Substitutions in a minibinder against an iron-sulfur cluster assembly protein

Target, an iron-sulfur cluster assembly protein from Pseudomonadaceae (possibly one domain of it): MAVPNELARQAETALAEWIDPLLGRDLLSIGAITKLEAFTFRLFVDVELGFPAASHAPLLTRELERHLLTRTQAKAVKVSVSWTVNAVNAGDWLANCGNDSQG

Starting design, a 74-residue minibinder: SREEKYRRLAKLLLDGAKQGGPAALIVVAEIVKRNANSPKEMKEFEEYIEGMPEKERKIAKARLKLAKEVIAAQ

Here is the predicted structure of the unmutated complex.
């Protein structure tokens, strides 16, 4: 059975493997993962996106929770997705996505 | 699948219309560019949009026109 630190490592590996079908990138490489915590066999993941995601967020939540449950020893996963879109951060978000888009 | 990509991309156009503002248009336009970056892909995406229900189709077409203008200004 995984200890909490090992579960977090498993989760990080699993997050790197999963490619968002809209973005063509994993969420770690674009800097979208703002919290990754493991406690016992539970995972808590916060995702912040840089684009309007009212439709994408529930799909991402479902797909990512499924992926983490499949690829880690977690018994429960909670993924929380939010988005922030503003002129200050739009350039940074686009640069992160563009520089590694075919990674 | 390609159809699933276009479905999500069309939903992005709708979300961008709801959020509004220039920052939303800029980031949406870039995502559109990356997902439909050839004339063939853009035509396929436009054909997908033509199959949408009328309310969503009108919004998606209007937002795509704006996104194309942003892309062209680069």
């Amino acid at each position: 059975m995984a200890v909490p630190n090992e579960l977090a490592r498993q989760a990080e590996t699993a997050l790197a493997e999963w490619i968002d079908p809209l973005l063509g990138r994993d969420l770690l490489s674009i800097g979208a993962i703002t919290k990754l915590e493991a406690f016992t066999f539970r995972l808590f993941v916060d995702v912040e996106l840089g684009f309007p995601a009212a439709s994408h967020a529930p799909l991402l939540t479902r797909e990512l929770e499924r992926h983490l449950l499949t690829r880690t020893q977690a018994k429960a996963v909670k993924v929380s997705v939010s988005w922030t879109v503003n002129a200050v951060n739009a350039g940074d978000w686009l640069a992160n996505c563009g520089n590694d888009s075919q990674g | 699948s390609r159809e699933e990509k276009y479905r999500r991309l069309a939903k992005l156009l709708l979300d961008g219309a709801k959020q509004g503002g220039p920052a939303a248009l800029i980031v949406v336009a870039e995502i559109v560019k990356r997902n439909a970056n050839s004339p063939k892909e853009m035509k396929e995406f436009e054909e997908y949009i033509e199959g949408m229900p009328e309310k969503e189709r009108k919004i998606a077409k209007a937002r795509l026109k704006l996104a194309k203008e942003v892309i062209a200004a680069q």

The site on the target includes loops at P21 to L23 and G50 to S55, with nearby helices carrying L59, E63, A90 and L94. The binder meets it with its first two helices. Every structure and every effect on binding described here is computed, not measured. Each step is compared with the working design, the best so far, which is initially the starting design.

Step 1. Binder E30, on helix 2, packs against target L94, while loop residue N37 has no steady target contact. Evaluate E30N with N37K: is the predicted binder better, worse or equivalent? Result: Worse. The variant has no reliable pose on the target. It loses a negative charge and gains a positive one, but this pair cannot show which substitution matters.

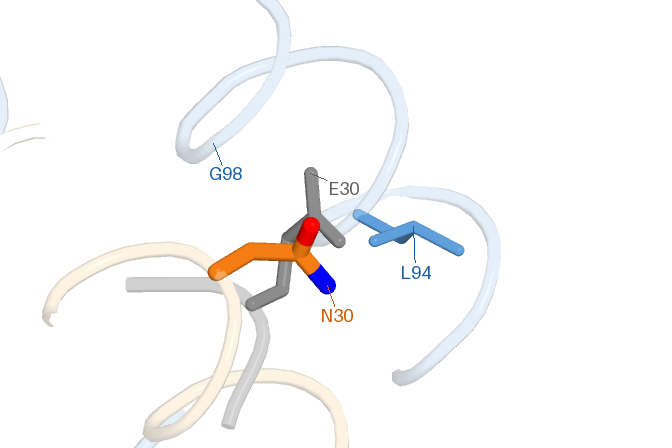
E30N near target L94 and G98, with the old side chain in gray, the new one in orange and target residues in blue. Each close-up shows one of several predicted models, with close polar atoms joined by dashes; the description keeps to bonds found in a majority of the models.

Step 2. Binder E30, resting on target L94, now changes by itself. Is E30N predicted to strengthen or weaken the complex? Result: It does neither, and the starting design stays. N30 hydrogen-bonds to the backbone of target G91, which may offset the lost packing. The setback in step 1 therefore seems to come from N37K or from the combination.

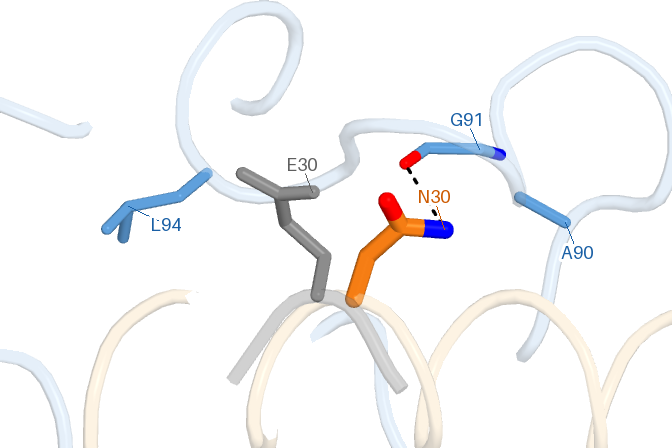
E30N with target A90, G91 and L94.

Step 3. Binder D15, on helix 1, packs against target P52, A54 and S55, and hydrogen-bonds to the backbone of the last two and to the S55 side chain. E30 lies on target L94. What is the predicted effect of D15Y with E30V? Result: Negative, strongly so. No dependable pose emerges. A small carboxylate suits a loop offering several hydrogen-bond donors, and tyrosine probably cannot reproduce that fit, though E30V may contribute.

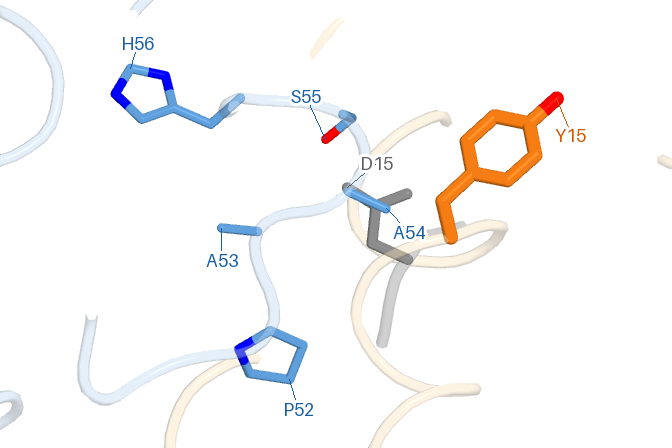
D15Y beside the target stretch from P52 to H56.

Step 4. On binder helix 2, A23 touches target N86, and V27 sits against target F51, A90 and L94. Does A23V with V27Q do anything to predicted binding? Result: Yes, it weakens it greatly. The model cannot place the binder with confidence. A polar amide on that hydrophobic patch is a plausible cause, although V27Q is not tested alone.

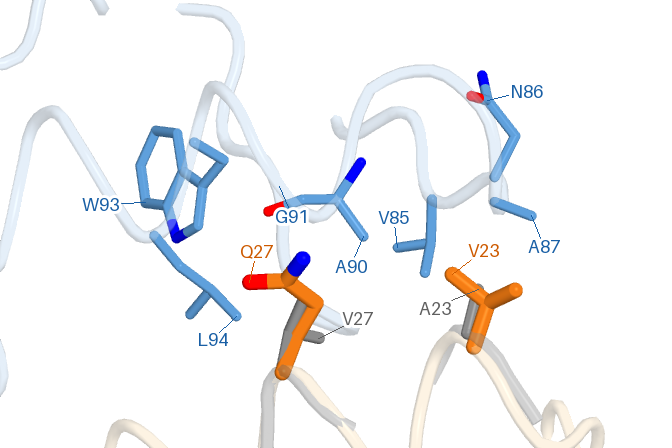
V27Q and A23V, overlaid on the working design's pose, near target N86, A90, W93 and L94.

Step 5. Binder L9 only grazes target L22, while binder N35 hydrogen-bonds to that residue's backbone. What is the predicted verdict on L9F with N35I? Result: Unfavourable, with much weaker binding and no convincing pose. An isoleucine side chain cannot make the hydrogen bond, and phenylalanine needs more room than leucine. Either could be responsible.

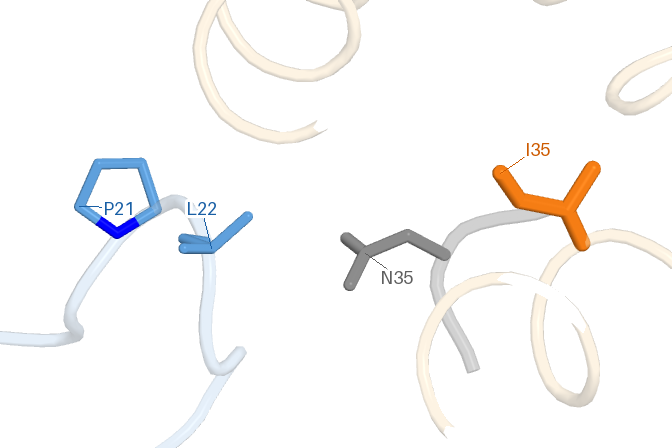
N35I, overlaid on the working design's pose, near target P21 and L22.

Step 6. Binder L12 packs against target F51, and binder A24 brushes target P52 and V85. Evaluate L12D with A24Q: better, worse or equivalent in the prediction? Result: Far worse. The binder's position becomes uncertain. Burying aspartate against a phenylalanine ring would strip water from a charge without giving it a partner, a likely penalty, though the larger Q24 may add to it.

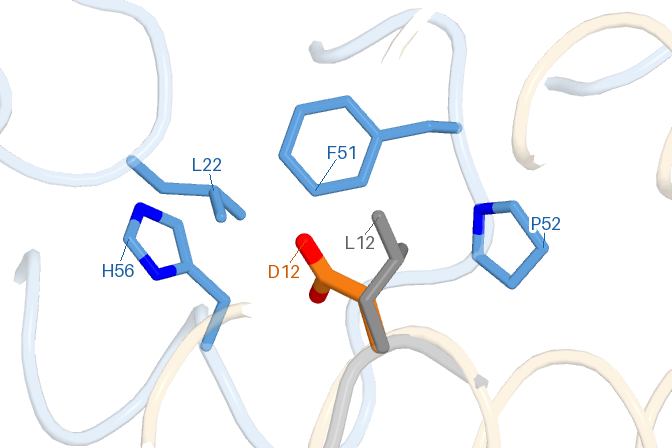
L12D, overlaid on the working design's pose, with target L22, F51, P52 and H56.

Step 7. Binder R8 lies along target P21 and L59 and forms a salt bridge with target E63. Its neighbour L9 is in slight contact with target L22. Should R8K with L9M strengthen or weaken the modelled complex? Result: It weakens it sharply, leaving no trustworthy pose. Lysine keeps the charge but lacks arginine's reach and flat tip, and methionine lacks leucine's branching. One or both positions may need a particular shape.

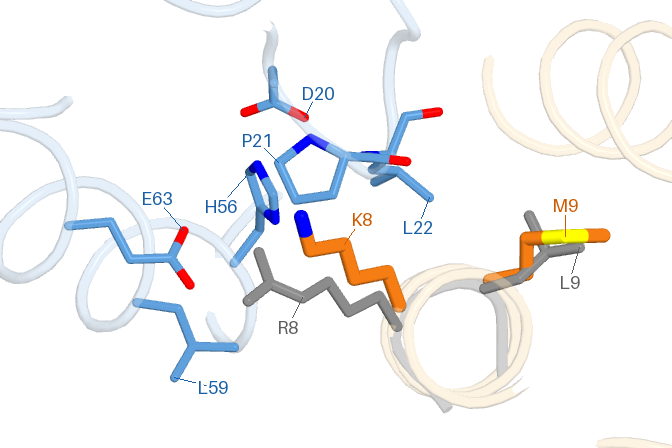
R8K and L9M, overlaid on the working design's pose, with target P21, L22, L59 and E63.

Step 8. Binder G16 just reaches target P52, and binder E30 packs on target L94. What is the computed effect of G16K with E30F? Result: Negative, by a wide margin. No well-defined complex is found. Glycine may leave the clearance that the proline needs, which lysine would remove, but the new ring at position 30 could also interfere.

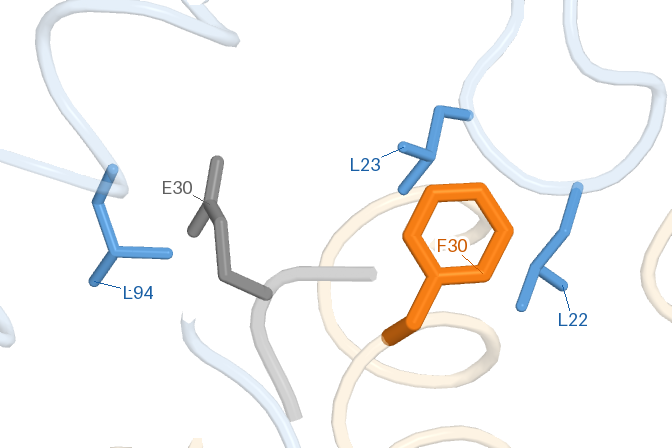
E30F, overlaid on the working design's pose, near target L22, L23 and L94.

Step 9. Binder R34, on helix 2, hydrogen-bonds to the backbone of target L94 and C97 and packs against target C97 and G98. Does R34L change predicted binding at all? Result: Yes, it weakens it greatly, and the pose is no longer reliable. Leucine's side chain cannot donate those hydrogen bonds, and in this design nothing appears to make up for them.

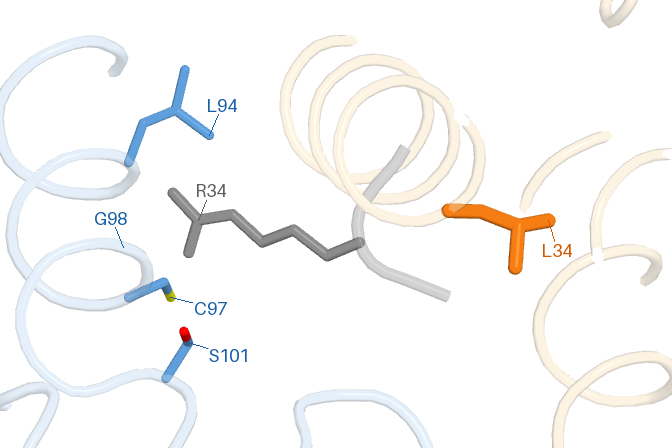
R34L, overlaid on the working design's pose, with target L94, C97, G98 and S101.

Step 10. Binder K5 skims target P21, and binder A23 touches target N86. What verdict does the prediction give on K5L with A23W? Result: Favourable, with much stronger binding, and this becomes the working design. L5 lightly touches target P21 and L22, while W23 spreads over target N86, A87 and A90. Binder R8 gains contact with target L22, and binder Q19 loses its hydrogen bond to target W83. Added nonpolar contact at both ends of the site may explain the gain, but the credit cannot be divided.

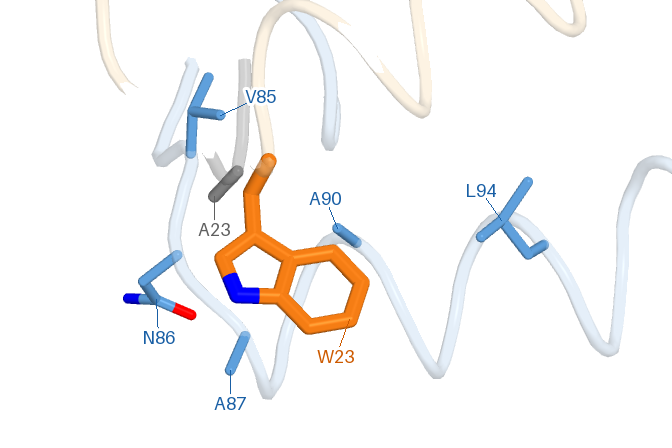
A23W with target N86, A87 and A90.

Step 11. Binder K11 packs on target S55. Binder R34 lies against target C97 and G98, close to the like charge of target R25. Evaluate K11G with R34L: is the expected binding better, worse or equivalent? Result: Far worse. G11 makes a backbone hydrogen bond to target S55, and L34 packs on target L23 and W93. Binder L12 gains target L22, but binder V27 and V28 lose target W93 and P52, respectively. That lost packing, or glycine loosening helix 1, may outweigh the new contacts.

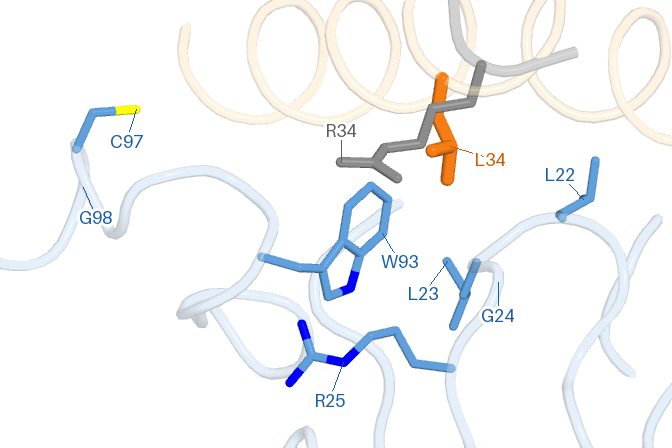
R34L among target L23, R25, W93, C97 and G98.

Step 12. Binder R2 has no lasting contact with the target, and binder E30 now packs on target W93 and L94. Do R2K and E30N strengthen or weaken the predicted complex? Result: They weaken it severely, and no credible pose remains. E30N was neutral in the starting design, so either it costs more here or R2K acts indirectly. The contacts do not settle which.

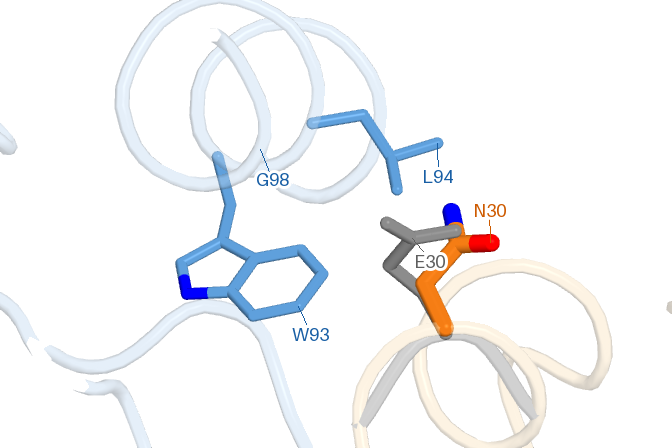
E30N, overlaid on the working design's pose, near target W93, L94 and G98.

Step 13. Binder R63, on helix 4, makes no steady contact with the target. How does R63Y affect predicted binding? Result: Positive, and Y63 joins the working design. The tyrosine has no steady target contact either, so the interface does not explain the gain. An effect on the binder's own fold or overall charge is possible.

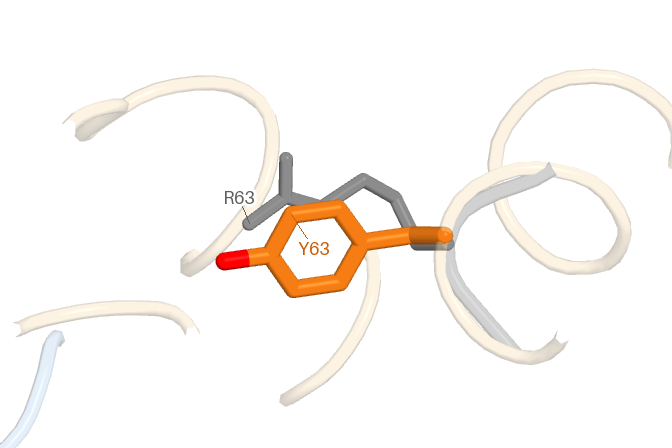
R63Y, with no target residue close enough to be drawn.

Step 14. Binder A24 packs on target P52, while binder R34 touches target C97 and hydrogen-bonds to its backbone. Does A24Y with R34M do anything to the modelled binding? Result: Yes, it weakens it greatly. Y24 contacts target P52 and V85, and M34 turns to target L23, but the pose shifts and binder Q19 loses contact with target V85. The large ring may wedge the binder out of position, though R34M could share the blame.

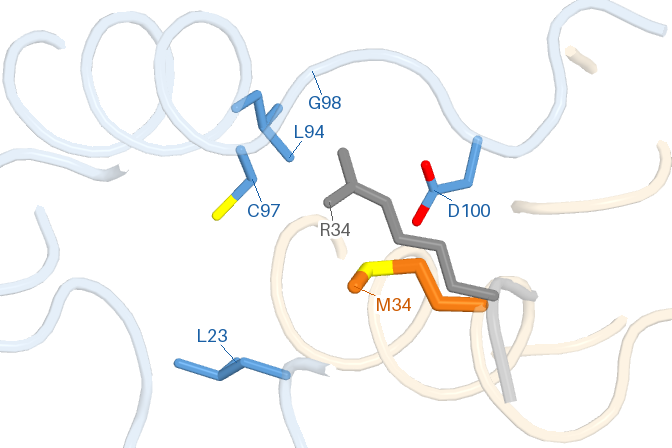
R34M with target L23, L94, C97 and G98.

Step 15. Binder W23 covers target N86, A87 and A90, and binder R34 still packs and hydrogen-bonds at target C97. What is the computed verdict on W23A with R34L? Result: Favourable. Binding improves, and both substitutions enter the working design. A23 only skims target V85, N86, A87 and A90, while L34 packs against target L23, a natural hydrophobic pairing. The tryptophan is thus dispensable here. Given steps 9 and 11, L34 seems to depend on the surrounding sequence, which now includes binder L5, K11, A23 and Y63.

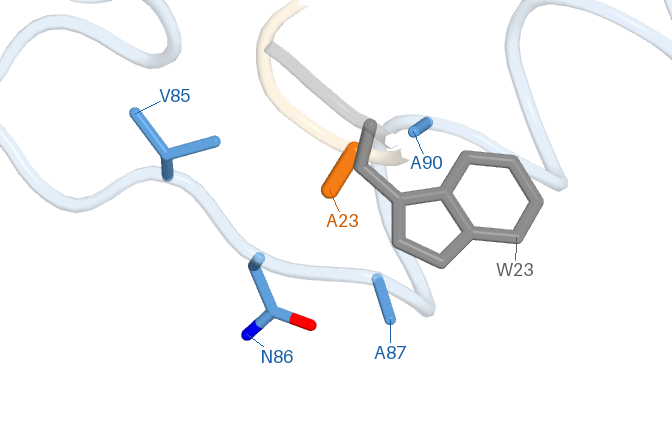
W23A with target V85, N86, A87 and A90.

Step 16. Binder L9 now packs against target L22. Evaluate L9Y: a better, worse or equivalent binder by prediction? Result: Far worse, with no secure placement on the target. This single substitution suggests that a large ring with a hydroxyl fits poorly here, whether against the target or within the binder. The earlier pairs containing F9 and M9 are consistent with a preference for leucine's shape.

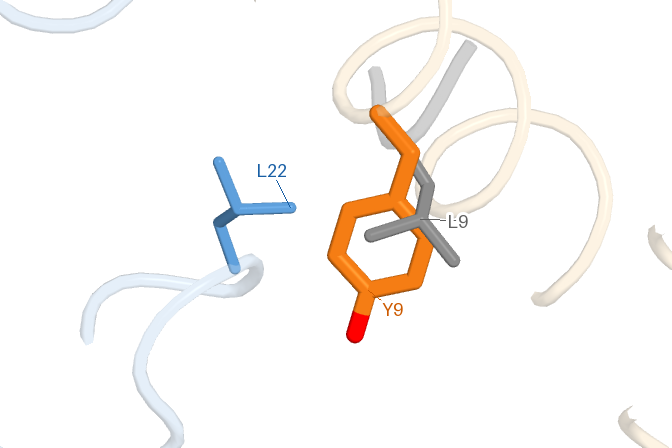
L9Y, overlaid on the working design's pose, beside target L22.

Step 17. Binder A24 lightly touches target P52 and V85, and binder E30 now hydrogen-bonds to target Q102. Is A24W with E30Q expected to strengthen or weaken the complex? Result: It weakens it. W24 reaches target F51, P52, W83, T84 and V85, and binder L12 gains target P52. Q30 packs on target L94 in place of the hydrogen bond. The broader contact may come with crowding, as every enlargement at position 24 accompanies a decline, but the lost bond could matter too.

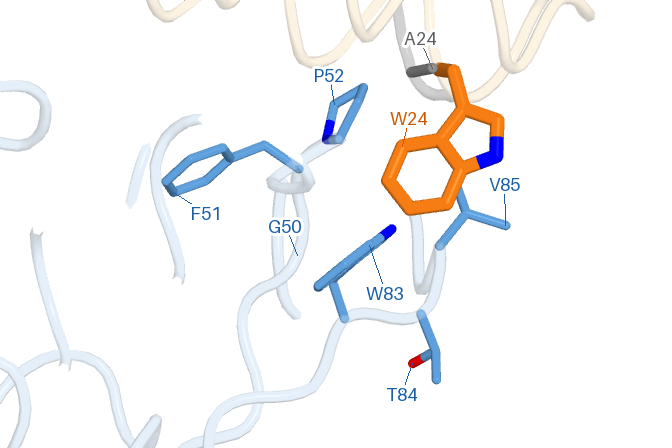
A24W with target F51, P52, W83, T84 and V85.

Step 18. Binder L9 rests on target L22, and binder E30 hydrogen-bonds to target Q102. What is the predicted effect of L9Q with E30K? Result: Negative, and heavily so. The complex has no dependable pose. Glutamine brings a polar group to a hydrophobic contact, and lysine reverses the charge at position 30. Either may contribute.

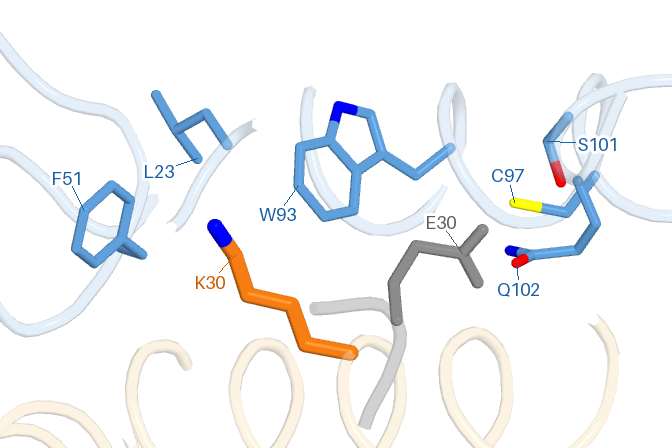
E30K, overlaid on the working design's pose, near target W93, S101 and Q102.

The best design overall comes from step 15. It carries K5L, R34L and R63Y, has a confidently modelled interface, and is predicted to bind far better than the start.

Final design: SREELYRRLAKLLLDGAKQGGPAALIVVAEIVKLNANSPKEMKEFEEYIEGMPEKERKIAKAYLKLAKEVIAAQ

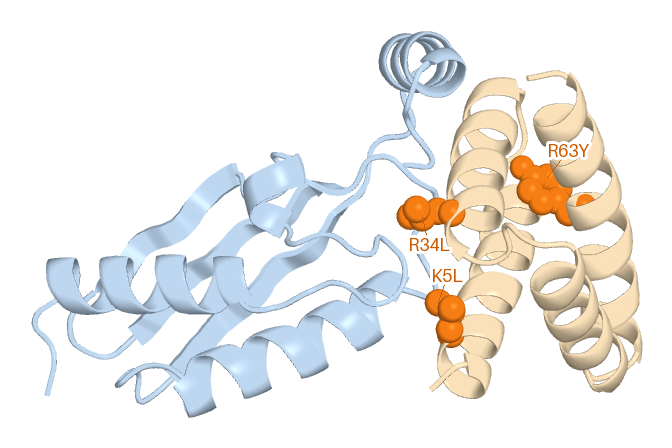
The final complex, with the target in pale blue, the binder in pale orange and side chains that differ from the start as orange spheres.

For this target, the predictions favour aliphatic side chains over two nonpolar patches. Binder L5, L9, I31 and L34 cover target L22 and L23, although leucine at 34 succeeds in only one background. Binder L12, V27, V28 and I31 cover target F51 and P52, with binder I26 and V27 extending toward target A90 and W93.

Around this core, the favoured design keeps specific polar partners: binder R8 for target E63, binder D15 for the target A54 and S55 loop, binder N35 for the target L22 backbone, and binder E30 for target Q102. It also keeps binder K11 against target S55, small residues at binder positions 16 and 24, and tyrosine at binder position 63, away from the interface.

The predictions discourage tyrosine at binder position 9. Less certainly, since the evidence comes from paired substitutions, they also discourage polar or charged groups at 9, 12 and 27, glycine at 11, bulk at 16 and 24, and replacement of R8, D15 or N35.